The target was an HTH arsR-type domain-containing protein from Lactobacillaceae.

Target sequence: MKNSFDDELLAETTKIYKVFSNPTRVKLLYLLESNEMTVNEIAEKLDLAQSVVSHQLAILREHQLISFNKKGKYVSYTLNDPHILSIIELTFDHVSHVIKHEPHHYNFR

Starting minibinder sequence: MSATEEYLAQLDELEERQLAFAEDGDSEDKDELYDFEADLIEKAIDLGYPEVQEPFAELFQIMVKGPDPEKIRAAVERIRELVLQ

All structures and binding effects here were computed rather than measured, and may be mistaken.

Adding Y34->N + I41->M to the binder was predicted to weaken binding. In the starting design, Y34 on binder helix 2 lay against target I59 and had a backbone hydrogen bond with target H55, while I41 rested on that same histidine. The mutant could not be placed reliably on the target. Losing the ring over I59 may have mattered, though the two mutations were not separated. The starting design remained the running best.

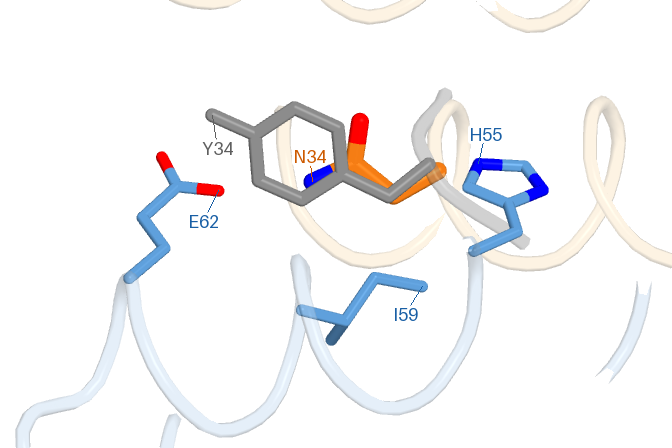
Y34->N near target H55, I59 and E62, with the old side chain in gray, the new one in orange and target residues in blue. Dashes in these pictures mark polar contacts in a single prediction; the description keeps to bonds found in a majority of the models.

Introducing Q53->E + A57->D was expected to raise binding to the target. On binder helix 3, Q53 had only leaned on target S51, whereas E53 hydrogen-bonded to it, as suits a carboxylate facing a hydroxyl. A57 had made no lasting contact, and D57 just grazed S51. Elsewhere, binder D31 reached target I59, and target H55 gained a hydrogen bond with binder E37 and contact with A38 while losing its links to Y34 and I41. Binder F60 left I59. With so much rearranged, neither mutation could take sole credit. Both were carried into the running best.

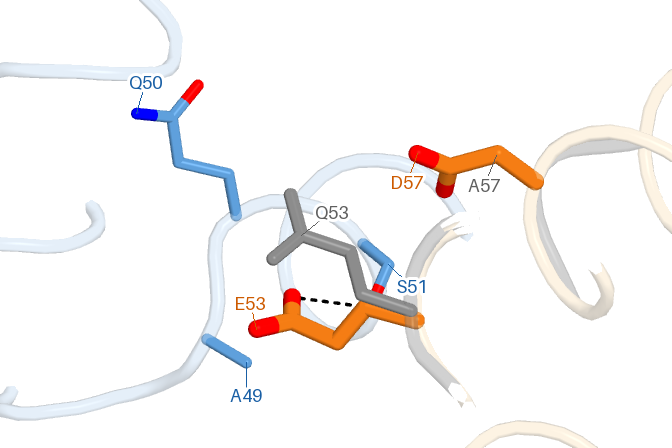
Q53->E + A57->D near target A49, Q50 and S51, with the old binder laid onto the new pose.

The F21->Y + D31->L mutant was modelled as far better able to bind the target. Position 21, on binder helix 1, had no stable contact before or after. On helix 2, D31 had touched target I59 and hydrogen-bonded to H63, while L31 settled against target K18 and V19. Leucine plausibly suited the valine and the nonpolar stem of the lysine. Binder D35 also gained a hydrogen bond to target N22, A38 moved from target H55 to V52, E42 met target L48, and E37 let go of H55. The contacts pointed to L31, although it was not tested alone. This mutant became the running best.

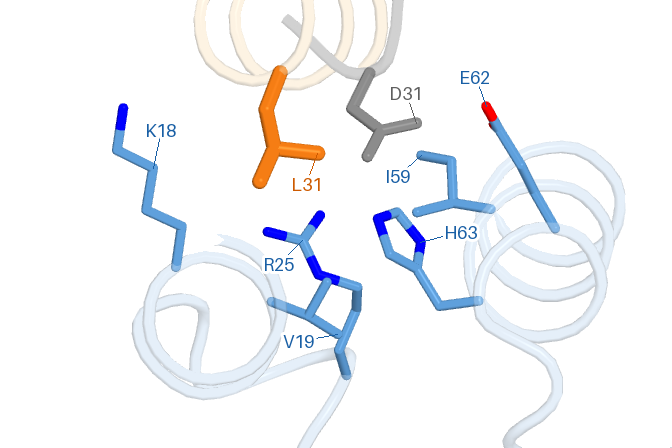
D31->L among target K18, V19, I59 and H63.

With D35->N + F60->Y introduced, the computed verdict for binding was severe impairment. Binder D35 had formed a salt bridge with target R25 alongside its hydrogen bond to N22, and F60 had covered target H55, A58 and I59. No dependable complex emerged for the mutant. Asparagine lacks the charge that paired with the arginine, and tyrosine would bring a hydroxyl to a largely nonpolar patch, so either could have been responsible. Neither was kept.

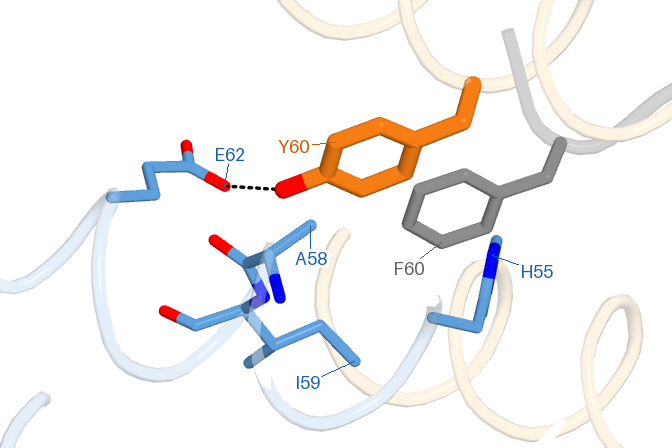
F60->Y beside target H55, A58, I59 and E62.

Adding D35->S + A38->Y was predicted to make binding much weaker. The binder's position became uncertain, leaving only the old contacts to reason from. A short, neutral serine could not replace the salt bridge from D35 to target R25. Binder A38 had sat directly against target V52, where there was probably little room for a tyrosine. The running best was unchanged.

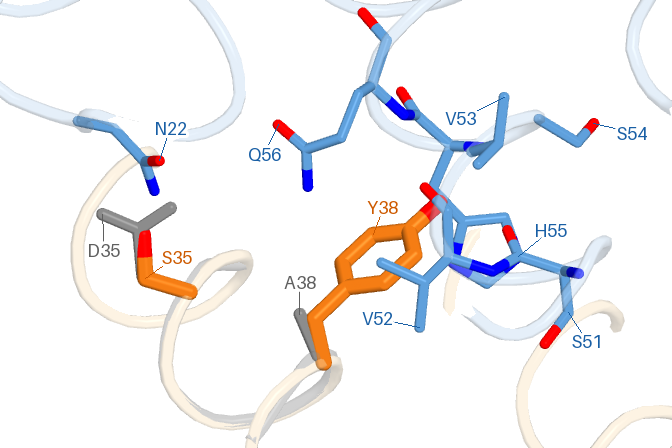
D35->S + A38->Y near target N22, V52, H55 and Q56, with the mutant laid onto the earlier design's pose.

Introducing E53->Y + D57->N was expected to lower binding sharply. In the running best, E53 hydrogen-bonded to both the side chain and backbone of target S51, and D57 to target H55. Y53 merely rested against S51, and N57 found no regular partner. Binder Y34, E37 and I41 engaged H55 instead, while A38 and I41 left target V52 and D35 lost its bond to target N22. The helix 3 acids may therefore have helped to position helix 2 as well. The mutant was set aside.

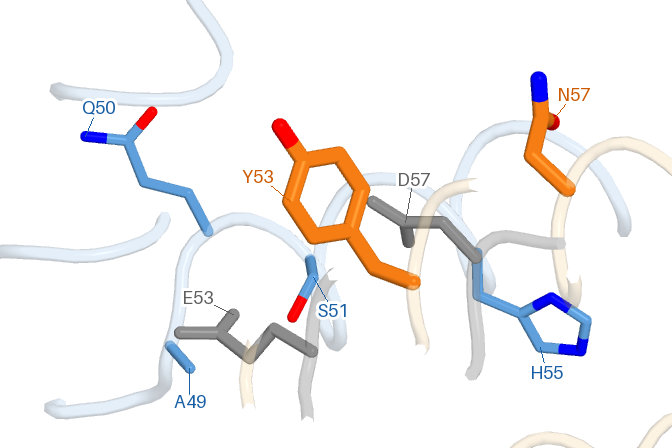
E53->Y + D57->N next to target A49, Q50, S51 and H55.

The I41->Q + F60->Q mutant was predicted to leave the binder far less able to bind. Binder I41 had been in contact with target V52, and F60 with target H55, A58 and I59. With both hydrophobic side chains exchanged for polar amides, no clear binding mode was found. Glutamine was presumably a poor cover for these surfaces, since burying an amide without hydrogen-bond partners is costly. The running best stood.

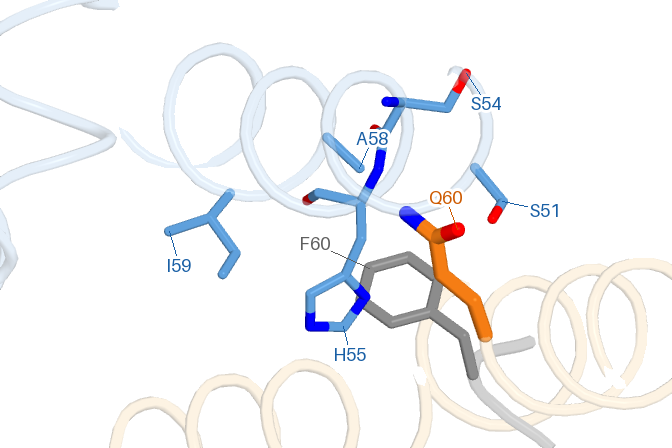
F60->Q with target S51, S54, H55, A58 and I59.

When Y34->L + A38->V was introduced, the predicted result for binding was a large impairment. L34 still touched target I59, and V38 kept target V52 while also reaching H55, as did binder I41. However, D35 lost its hydrogen bond to target N22, and E42 lost both its contact with target L48 and its hydrogen bond to the backbone of A49. The branched valine may have nudged helix 2 away from these loop residues, or leucine may have seated it differently from a ring. Both mutations were dropped.

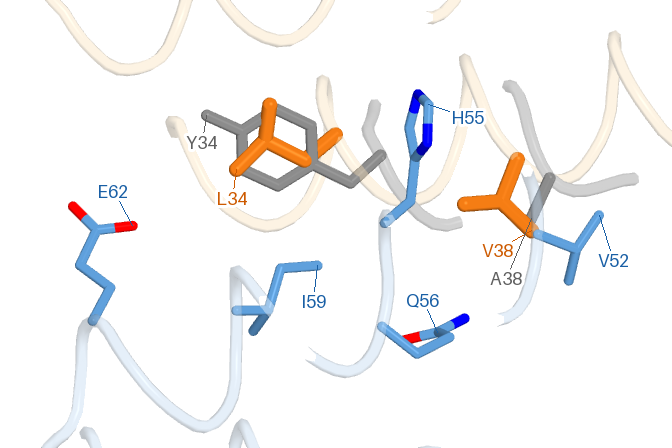
Y34->L + A38->V facing target V52, H55, Q56 and I59.

Adding D35->K + F60->Y to the binder was computed to weaken binding greatly. The mutant had no trustworthy placement. Lysine put a positive charge where D35 had paired with target R25, likely turning attraction into repulsion. Its effect could not be told apart from that of the hydroxyl again added to the ring facing target H55, A58 and I59. The running best was retained.

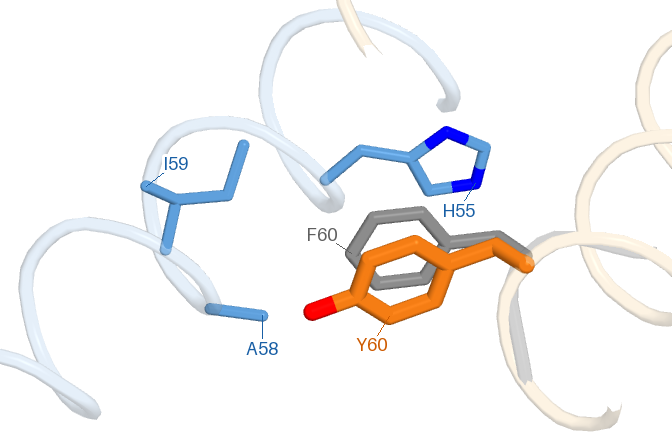
F60->Y near target H55, A58 and I59, with the mutant laid onto the earlier design's pose.

Introducing E42->F + E53->Q was predicted to reduce binding steeply. Binder E42 had lain along target L48 and V52 while hydrogen-bonding to the A49 backbone, and E53 had held target S51. The mutant's complex was too uncertain to interpret. Phenylalanine could offer nonpolar surface but not the hydrogen bond, and glutamine, which had only touched S51 in the starting design, is a weaker acceptor than glutamate. Neither was carried forward.

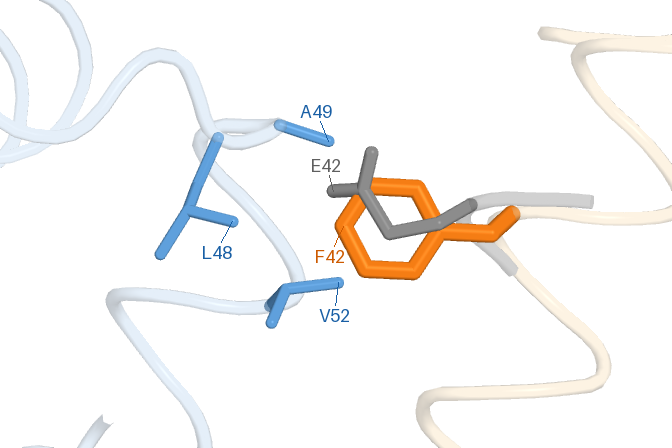
E42->F beside target L48, A49 and V52.

The Q18->M + Y34->F mutant was expected to leave the binder better able to bind the target. Neither Q18 nor M18, on binder helix 1, made a persistent target contact. F34 lay on target I59 as Y34 had, and binder E37 regained its hydrogen bond to target H55. The tyrosine hydroxyl thus seemed dispensable, and a plain ring may have suited the isoleucine better, but the contacts did not settle which mutation helped. Both joined the running best.

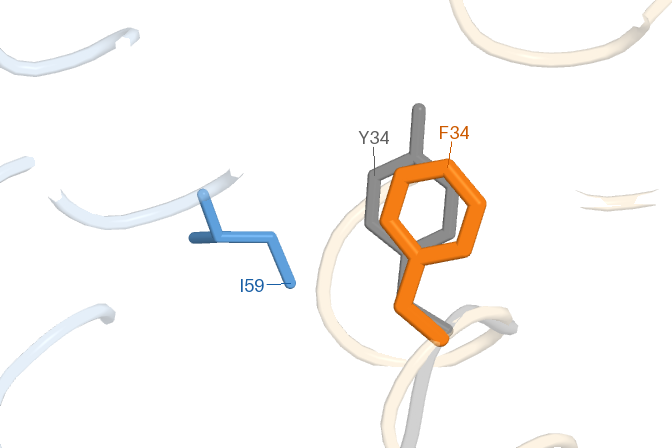
Y34->F next to target I59.

With E42->Y + E53->L in place, the computed verdict was a major impairment of binding. The mutations removed the binder carboxylates that had hydrogen-bonded to the target's A49 backbone and to S51, and no credible docked arrangement remained. A leucine side chain cannot form such bonds, and tyrosine probably held its hydroxyl too far out to stand in for E42. The running best stayed as it was.

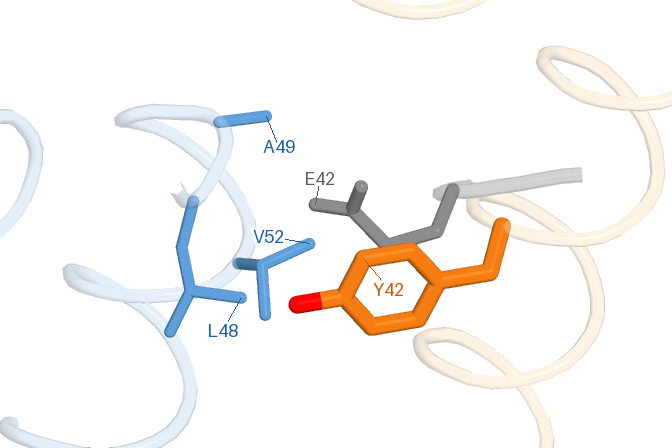
E42->Y near target L48, A49 and V52.

Adding D57->S + F60->M was expected to make binding far weaker. Binder D57 and F60 had both engaged target H55, one by a hydrogen bond and the other with a ring that also spanned A58 and I59. The mutant did not settle into a well-defined complex. Serine may have been too short to reach the histidine, and flexible methionine, though hydrophobic, may have been a poor substitute for a flat ring. The pair was discarded.

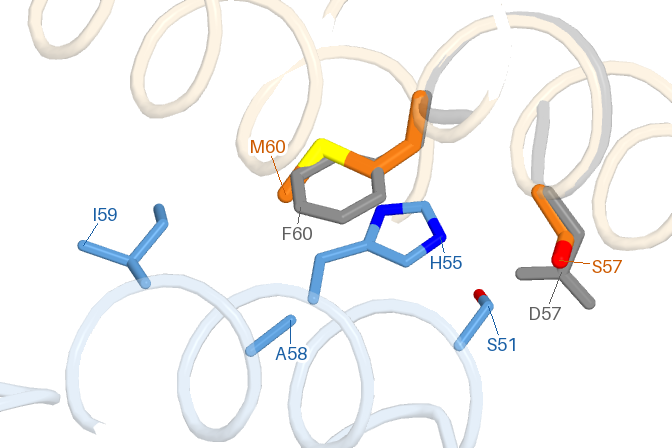
D57->S + F60->M near target S51, H55, A58 and I59, with the mutant laid onto the earlier design's pose.

Introducing A38->Y + E53->H lowered predicted binding by a wide margin. Where this mutant sat on the target was unclear. Tyrosine at binder position 38 again seemed likely to crowd target V52, against which alanine had fitted, and histidine was unlikely to reproduce the hold of E53 on the side chain and backbone of target S51. The running best did not change.

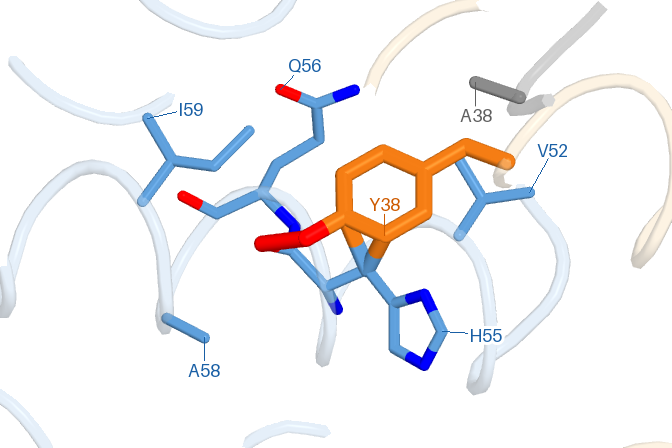
A38->Y among target V52, H55, Q56, A58 and I59.

The E53->H + D57->L mutant was modelled as much less able to bind. H53 touched target S51 without the hydrogen bonds of E53, and L57 made no consistent contact where D57 had bonded to target H55. Binder I41 and V64 picked up target H55 and E62, respectively, but L31 left target I59, A38 left target V52, and D35 lost its hydrogen bond to target N22. As with Y53 and N57, removing both acids appeared to disturb the wider interface. The mutations were not kept.

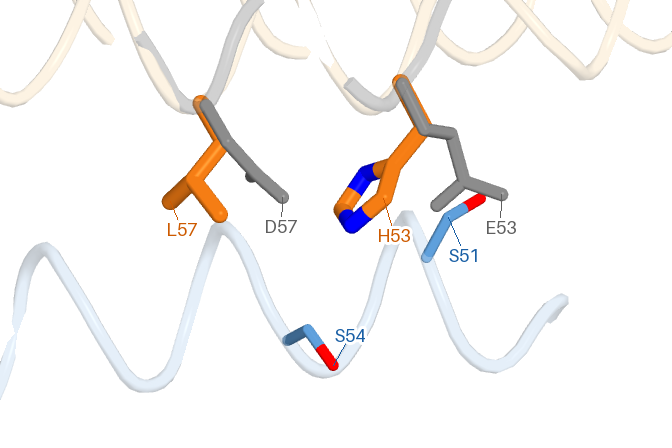
E53->H + D57->L near target S51 and S54, with the old binder laid onto the new pose.

Once F34->S + E42->V was introduced, the prediction for binding was heavy impairment. No reliable bound structure was obtained. Serine would probably have exposed the part of target I59 that F34 had covered, while valine lacked the reach and the carboxylate with which E42 had met target L48 and the A49 backbone. The running best was left in place.

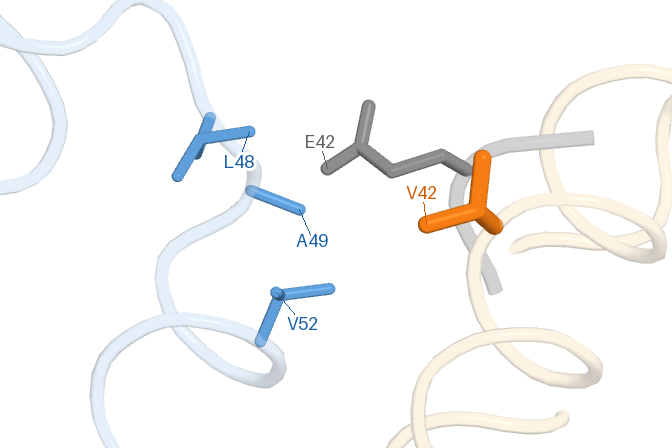
E42->V with target L48, A49 and V52.

Adding D57->S + F60->H to the binder was predicted to weaken binding drastically. The mutant's contacts could not be assigned with confidence. Serine again removed the carboxylate that had bonded to target H55. Histidine preserved a ring at binder position 60, but a smaller, more polar one that was perhaps ill matched to target A58 and I59. Neither mutation was adopted.

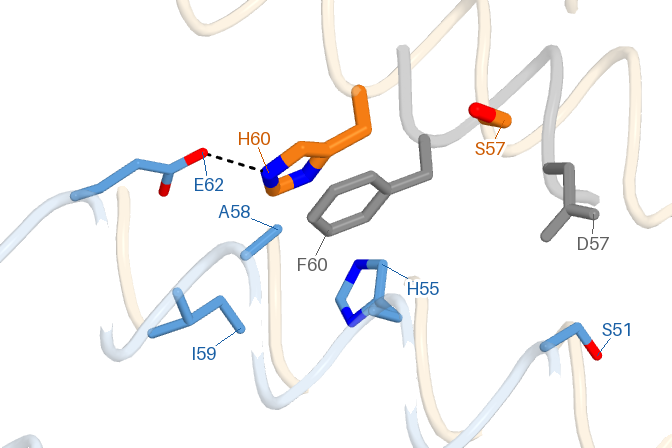
D57->S + F60->H beside target S51, H55, A58, I59 and E62.

The best design overall carried Q18->M + F21->Y + D31->L + Y34->F + Q53->E + A57->D. It was predicted to bind far better than the starting design, and its interface was modelled with confidence.

Final sequence: MSATEEYLAQLDELEERMLAYAEDGDSEDKLELFDFEADLIEKAIDLGYPEVEEPFDELFQIMVKGPDPEKIRAAVERIRELVLQ

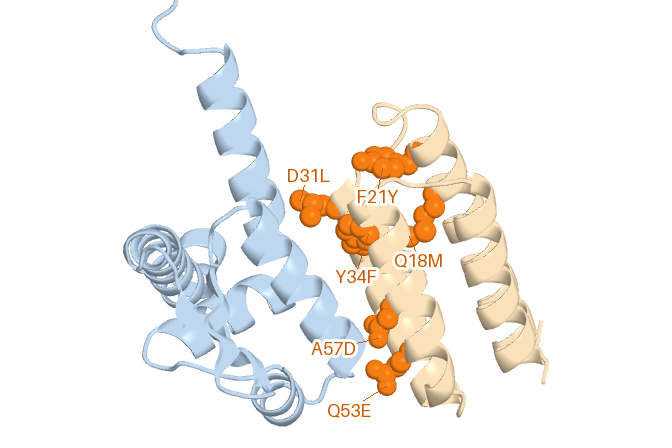
The whole final complex, with the target in pale blue, the binder in pale orange and the side chains that differ from the start as orange spheres.

The predictions favored a binder whose helices 2 and 3 combined nonpolar packing with well-placed acids. The preferred nonpolar residues were leucine at 31 against target K18, V19 and I59, phenylalanine at 34 on target I59, and phenylalanine at 60 across target H55, A58 and I59. A small alanine at 38 and isoleucine at 41 met target V52.

Among the binder's acids, D35 paired with target R25 and N22, E42 with the target's A49 backbone, E53 with target S51, and D57 with target H55. Binder D29 and E37 added a salt bridge to target K18 and a hydrogen bond to H55, respectively, but were never varied. Binder M18 and Y21 had no evident role in the interface.

Because mutations always came in pairs, each single-position preference remained an inference. Within that limit, the predictions favored keeping the carboxylates at 35, 42, 53 and 57, and avoiding added bulk at 38, loss of the ring at 34, and replacement of I41 or F60, even by the similar side chains tried.